# Reshaping a nanobody against a ParB/Sulfiredoxin domain

The target, a ParB/Sulfiredoxin domain-containing protein from the Terrabacteria group: MITKKVLLKTILFQNKPNEILKQSILQRGMAIPVRVNEVEEGYVCLDGHQRLTCLKELGKQEAMVCIENNFKKAGSGFWGHTQNHH

The starting nanobody: QVQLVETGGGLVQTGGSLRLSCKASGRNFRYLSLGWFRQAPGKERDFVAKIGAIGGTTTYADSVKGRFTISRDNASNMVYLLMNNLKPEDTAVYYCAARRLTRKSEVPPDTFHYWGQGTQVTVSS

The site combines the target's Glu38 to Val44 stretch, which includes acidic Glu40 and Glu41, with nonpolar residues such as Leu12, Phe71 and Trp79. Initially, the nanobody's CDR1 loop lies against Leu12 and Trp79, CDR2 meets Glu41, and CDR3 runs along Glu38 to Glu41. Nanobody numbering is sequential along the chain.

Every structure and effect here is a model's prediction, plausible but untested by experiment. We compare each mutant with the best design so far, the reference.

## 1. Positions 57 and 100

Thr57Ile in CDR2 with Arg100Glu in CDR3 is predicted to leave the complex's stability about unchanged. Position 57 makes no steady contact either way, and Glu100, replacing an unengaged arginine, only grazes target Lys73. We keep the starting design.

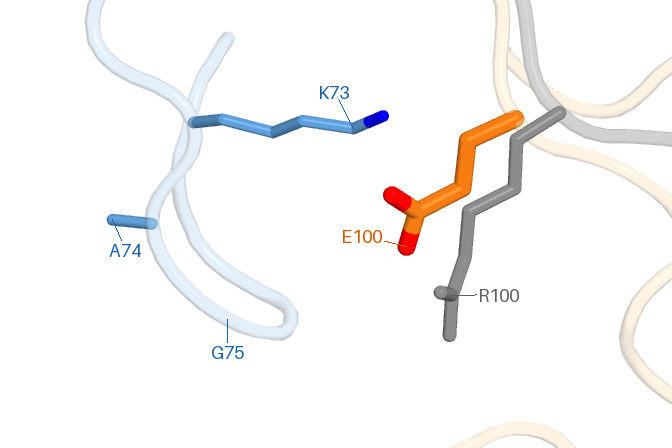
Arg100Glu near target Lys73, Ala74 and Gly75, with the old side chain gray, the new one orange and target residues blue. In every panel, a dashed line is a polar contact in that particular model; the text counts only contacts that most of the models share.

## 2. Positions 57, 103 and 108

Thr57Ile, now with Arg103Lys and Pro108Ala in CDR3, is predicted to stabilize the complex and becomes the reference. The pose shifts. Lys103 trades arginine's packing on target Phe71 for a salt bridge with Glu38. Ile57 now meets target Glu41, including through a backbone hydrogen bond, while position 108 stays unengaged.

Elsewhere, nanobody Lys50 replaces Arg99 as target Glu40's salt-bridge partner, Ser33 switches from target Glu41 to Glu40, and Arg30 finds target Phe13's backbone. With so much moving, no single substitution earns the credit.

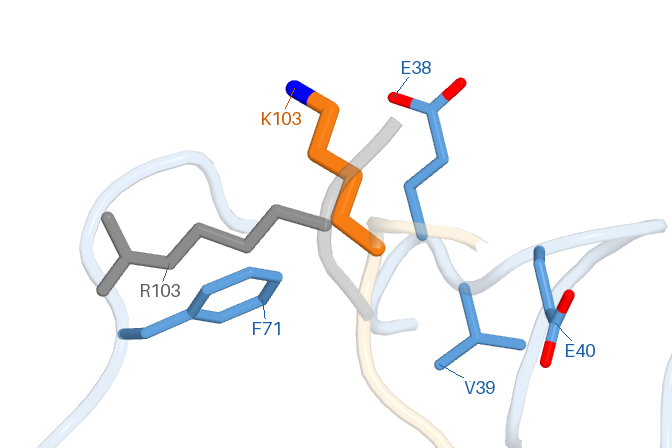
Arg103Lys beside target Glu38, Val39, Glu40 and Phe71.

## 3. Positions 55 and 100

Combining Gly55Leu in CDR2 with Arg100Glu is predicted to stabilize the complex further, and we adopt both. Leu55 keeps glycine's backbone hydrogen bond to target Glu41 and adds packing on it and Thr10. Glu100 retains arginine's contact with target Trp79 but not Gly77, and nanobody Arg99 regains its salt bridge to Glu40. Added packing and restored charge pairing may both help.

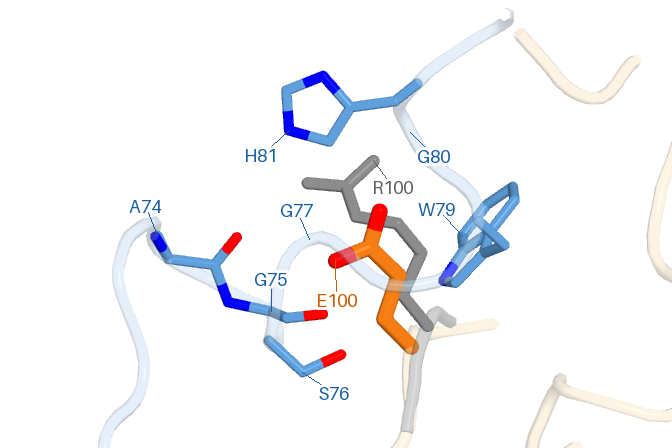
Arg100Glu near target Gly77 and Trp79.

## 4. Positions 30, 54 and 55

Arg30His in CDR1, with Ile54Ala and Leu55Asn in CDR2, is predicted to destabilize the complex severely. The model cannot place this mutant reliably. In the reference, Arg30 bonds to target Phe13's backbone, while Ile54 and Leu55 together cover Thr10, Leu12, Glu41 and Gly42. Smaller or more polar side chains probably sacrifice that packing.

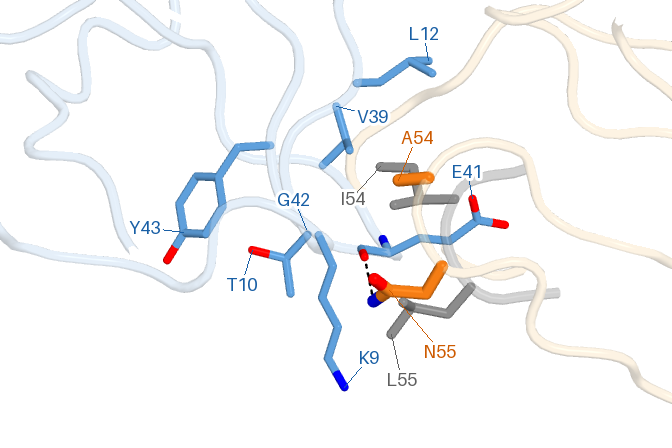
Ile54Ala and Leu55Asn near target Thr10, Leu12 and Glu41.

## 5. Positions 32 and 52

With Leu32Tyr in CDR1 and Gly52Asn in CDR2, the prediction is a destabilized complex. Asn52 packs on target Glu41, which glycine only brushed, but Tyr32 loses leucine's contact with target Trp79. Nanobody Glu100 and Lys103 also lose packing, perhaps outweighing the gain.

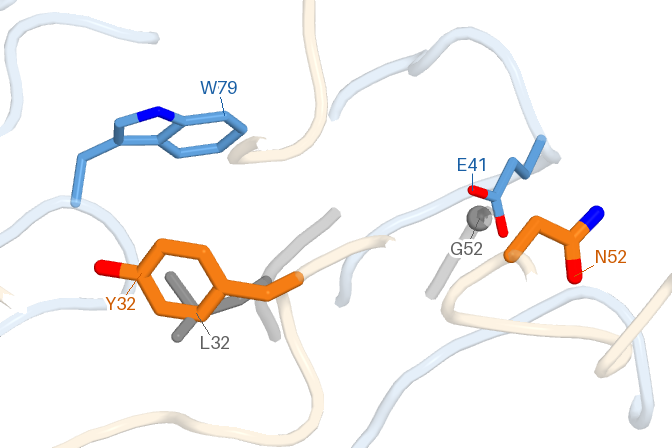
Gly52Asn and Leu32Tyr with target Glu41 and Trp79.

## 6. Positions 31 and 101

Tyr31Leu in CDR1 plus Leu101Tyr in CDR3 is predicted to destabilize the complex greatly. Leu31 keeps tyrosine's target partners, Leu12, Val44 and Trp79. Tyr101, however, abandons target Val39 and Glu40 for Phe71, Ala74 and Phe78. Its ring may not fit where leucine sat, though the smaller residue at 31 could also matter.

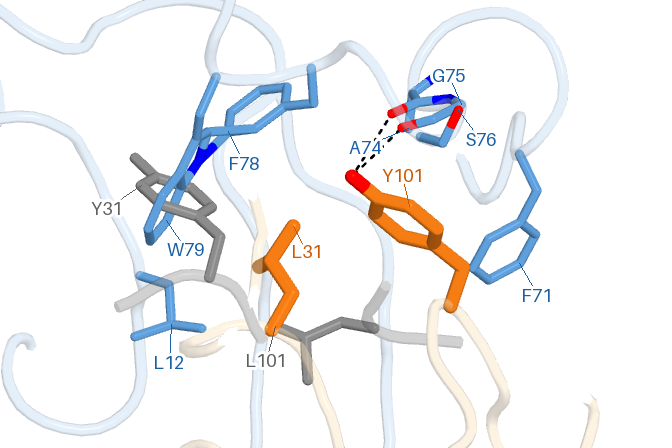
Leu101Tyr and Tyr31Leu among target Leu12, Phe71, Phe78 and Trp79.

## 7. Positions 28, 50 and 100

Next come Asn28Ile in CDR1, Lys50Leu in CDR2 and Glu100Met, together predicted to destabilize the complex. Position 28 moves from target Trp79 to Phe78, and Met100 touches both. Uncharged Leu50 forfeits the salt bridge to target Glu40, a loss that the extra nonpolar contact apparently cannot repay.

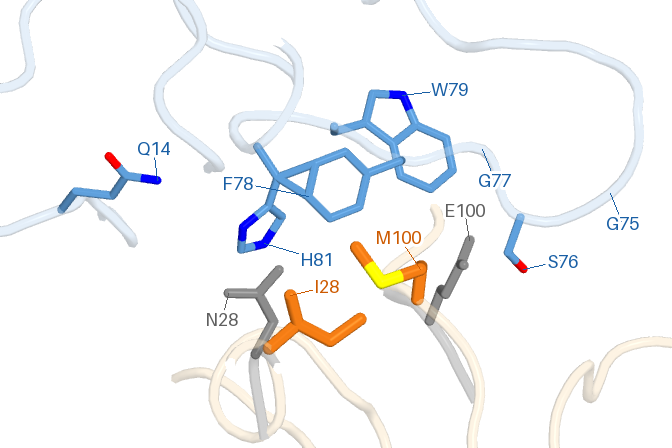
Glu100Met and Asn28Ile near target Phe78 and Trp79.

## 8. Positions 31, 54 and 55

For Tyr31Pro, Ile54Pro and Leu55Gly, the model predicts a strongly destabilized complex and finds no trustworthy arrangement. Three side chains that packed on the target disappear, including both contacting its Leu12. Proline also lacks the backbone NH that position 54 presumably offers target Glu41.

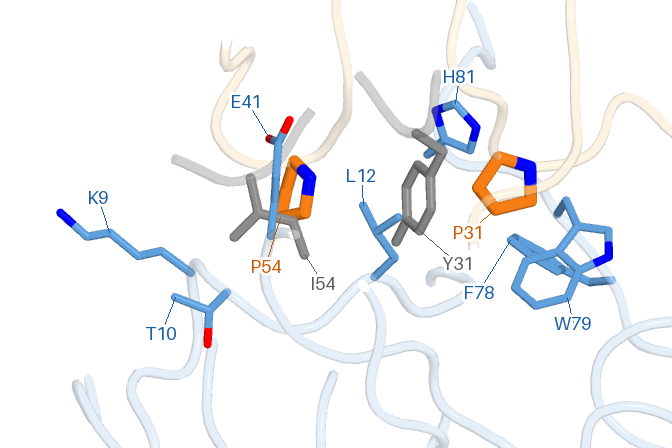
Ile54Pro and Tyr31Pro near target Leu12, Glu41 and Trp79.

## 9. Positions 53 and 57

Ala53His and Ile57Arg, both in CDR2, are predicted to destabilize the complex sharply. Yet both backbone hydrogen bonds to target Glu41 survive, Arg57 packs there as isoleucine did, and His53 adds contact with target Leu12. The contacts do not explain this result.

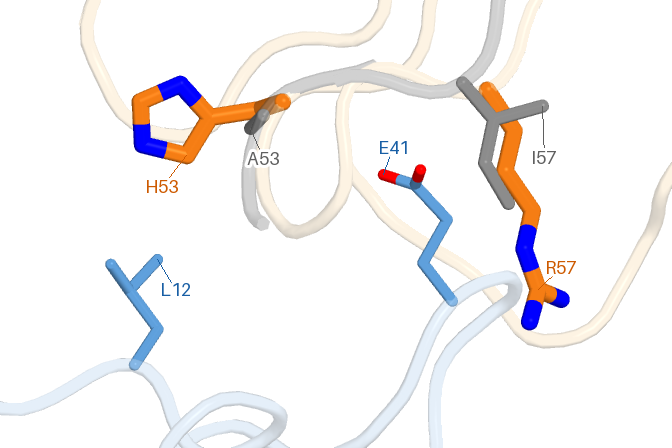
Ala53His and Ile57Arg beside target Leu12 and Glu41.

## 10. Positions 31, 103 and 114

A mutant carrying Tyr31Phe, Lys103Tyr and CDR3's Tyr114Leu is predicted to destabilize the complex. Phe31 gains target Phe13, Gln14 and Phe78 but leaves Val44, and position 114 stays unengaged. Tyr103 packs on target Glu38 and Phe71 without lysine's salt bridge, so losing that charge is a plausible cost.

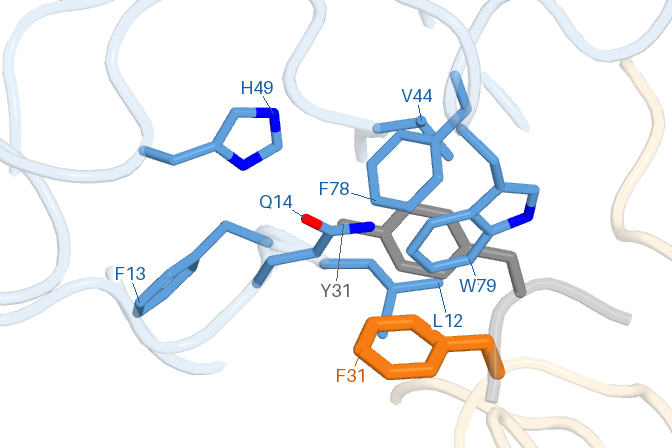
Tyr31Phe among target Leu12, Phe13, Val44, Phe78 and Trp79.

## 11. Positions 32 and 105

Leu32Phe with Ser105Asn in CDR3 makes little difference to predicted stability, so the reference stays. Phe32 keeps leucine's contact with target Trp79, although neighboring Tyr31 loses its own. Asn105 gives up serine's hydrogen bond to target Glu40, suggesting that this bond is dispensable here.

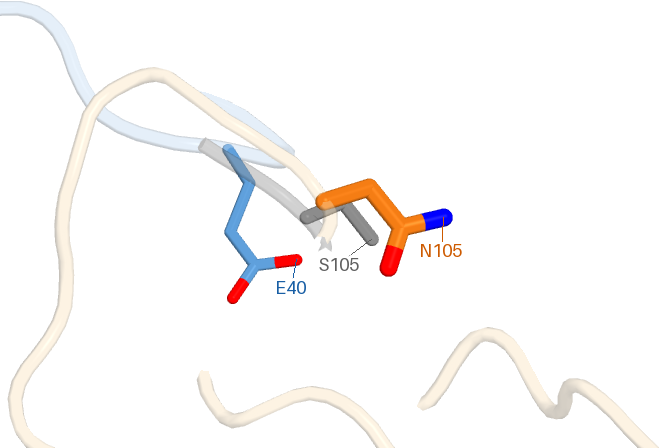
Ser105Asn next to target Glu40.

## 12. Positions 32 and 52

Pairing Leu32Ile with Gly52Thr is predicted to destabilize the complex. Ile32 loses target Trp79. Thr52 gains a hydrogen bond to target Glu41, and nanobody Thr102 adds bonds to Glu40, but the Lys50 salt bridge and Gly56's backbone bond to Glu41 vanish. A side chain at 52 may disturb an existing network.

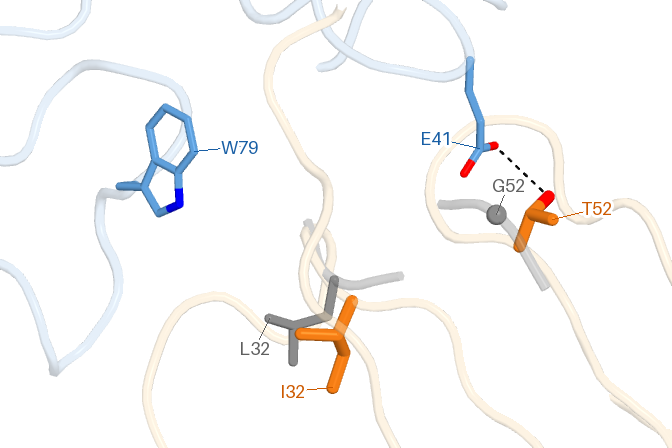
Gly52Thr and Leu32Ile with target Glu41 and Trp79.

## 13. Positions 54 and 57

Ile54Val and Ile57Pro bring a large predicted destabilization. The shorter Val54 no longer reaches target Leu12 or Gly42. Pro57 still touches target Glu41 but loses its backbone hydrogen bond, as expected without an NH. Nanobody Arg30, Leu55 and Lys103 also shed contacts, suggesting wider loosening.

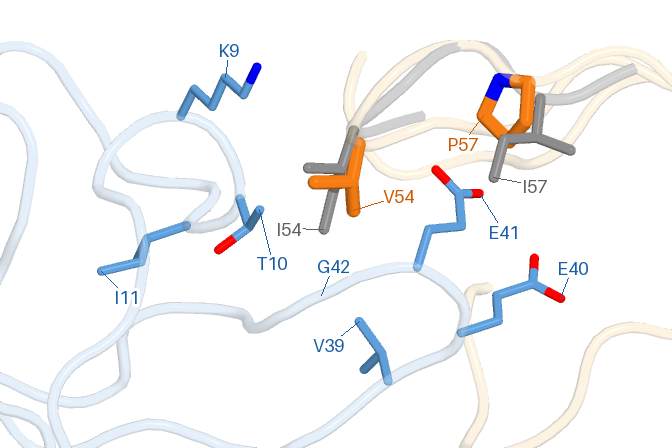
Ile54Val and Ile57Pro near target Thr10, Glu41 and Gly42.

## 14. Positions 27 and 53

Arg27Ala in CDR1 together with Ala53Leu is predicted to destabilize the complex. Position 27 loses only a glancing contact with target Trp79. Leu53 keeps its backbone bond and reaches target Leu12, but nanobody Arg30, Ile54 and Glu100 each lose a contact. As with histidine, bulk at 53 may be unwelcome.

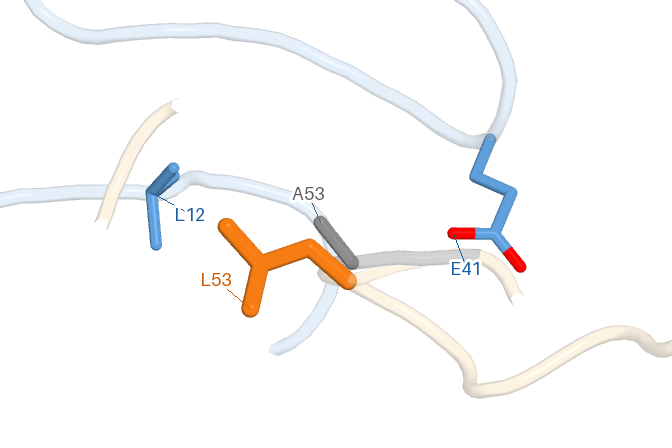
Ala53Leu beside target Leu12 and Glu41.

## 15. Positions 27 and 55

Introducing Arg27Tyr and Leu55Trp is predicted to destabilize the complex drastically, leaving no dependable pose. Arg27 only skimmed target Trp79, whereas Leu55 rested on target Thr10 and Glu41. Tryptophan may be too large for that spot.

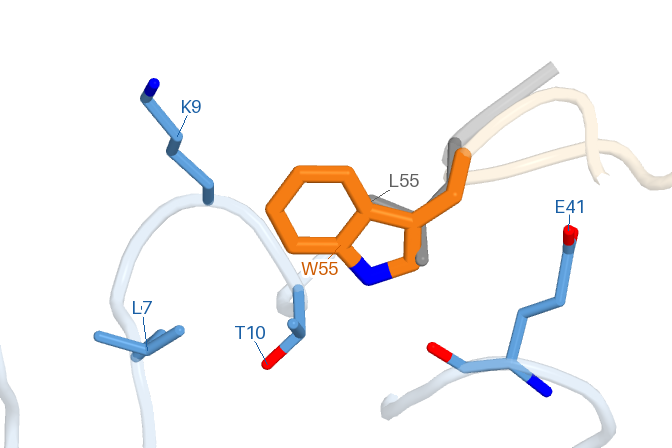
Leu55Trp near target Lys9, Thr10 and Glu41.

## 16. Positions 100, 101 and 102

The CDR3 substitutions Glu100Asp, Leu101Gly and Thr102Ser are predicted to destabilize the complex. Ser102 preserves the backbone-to-backbone hydrogen bond with target Glu40. However, Asp100 falls short of target Trp79, and Gly101 loses nearly all of leucine's packing on Val39 and Glu40, which is the likely cost.

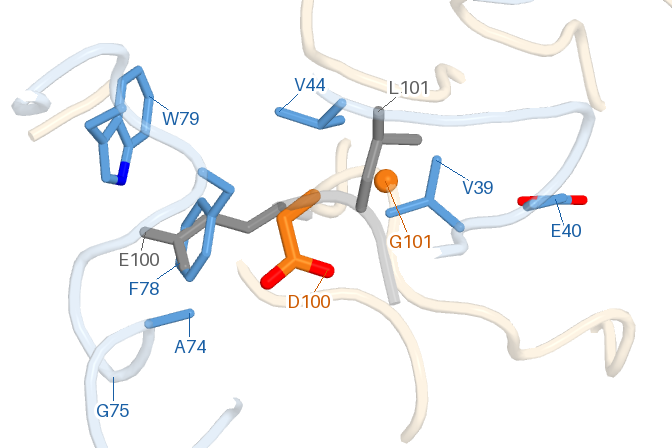
Glu100Asp and Leu101Gly near target Val39, Glu40 and Trp79.

## 17. Positions 27 and 100

Predicted stability holds roughly steady with Arg27Trp and Glu100Ile, and we retain the reference. Trp27 turns a faint contact with target Trp79 into packing, and Ile100 rests there as glutamate did. Position 100 apparently need not be negative.

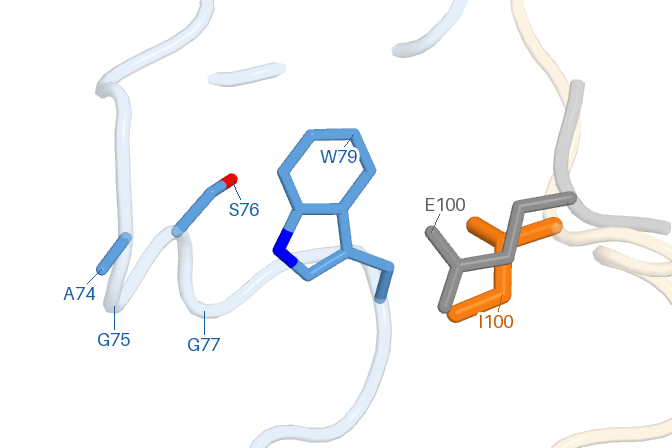
Glu100Ile near target Gly77 and Trp79.

## 18. Positions 33 and 113

Ser33Val in CDR1 with His113Gln in CDR3 is predicted to stabilize the complex and becomes the reference. Val33 loses serine's hydrogen bond to target Glu40, and position 113 makes no steady contact either way. The contacts leave this gain unexplained.

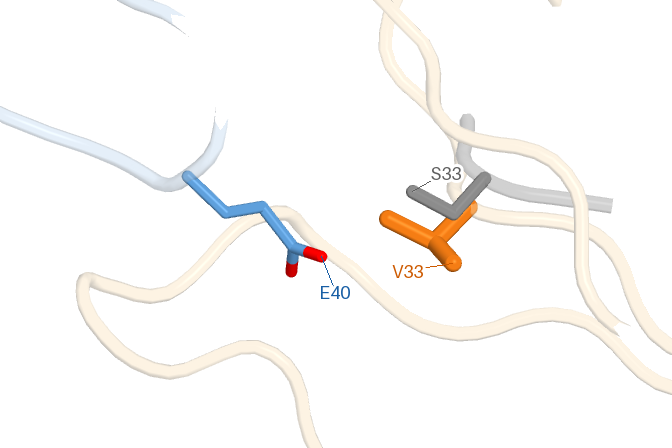
Ser33Val next to target Glu40.

## What the predictions favor

Mutant 18 is the best design, carrying Ser33Val, Gly55Leu, Thr57Ile, Arg100Glu, Arg103Lys, Pro108Ala and His113Gln. Its complex is predicted to be far more stable than the starting one, with moderate confidence in the interface.

The final sequence: QVQLVETGGGLVQTGGSLRLSCKASGRNFRYLVLGWFRQAPGKERDFVAKIGAILGITTYADSVKGRFTISRDNASNMVYLLMNNLKPEDTAVYYCAARELTKKSEVAPDTFQYWGQGTQVTVSS

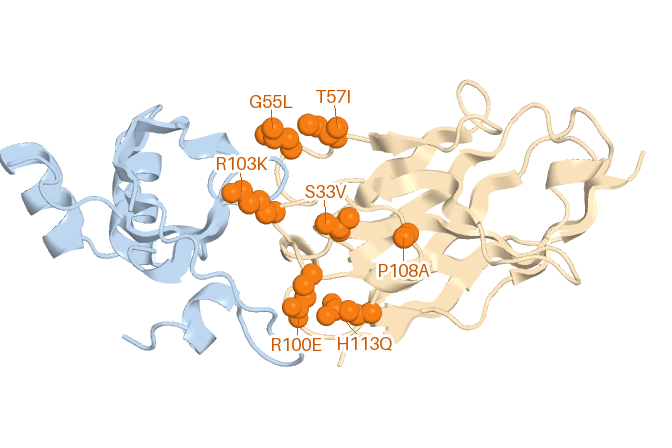
The final complex, with the target pale blue, the nanobody pale orange and side chains that differ from the start as orange spheres.

The predictions favor a distinct partner for each target glutamate. Glu38 pairs with nanobody Lys103. Glu40 takes salt bridges from Lys50 and Arg99, plus a backbone bond from position 102. Glu41 is held by the backbone of CDR2 positions 53 to 57.

Around these, they favor well-sized packing residues in the nanobody: Tyr31 on target Leu12, Val44 and Trp79, Ile54 on Thr10 and Leu12, Leu55 and Ile57 on Glu41, and Leu101 on Val39 and Glu40. Position 100 appears more forgiving.

Because the substitutions came in groups, the warnings are inferences. The predictions disfavor removing the lysines at 50 or 103, enlarging 52 or 53, shrinking 54, placing proline in the Glu41-binding loop, and putting large aromatics at 55 or 101.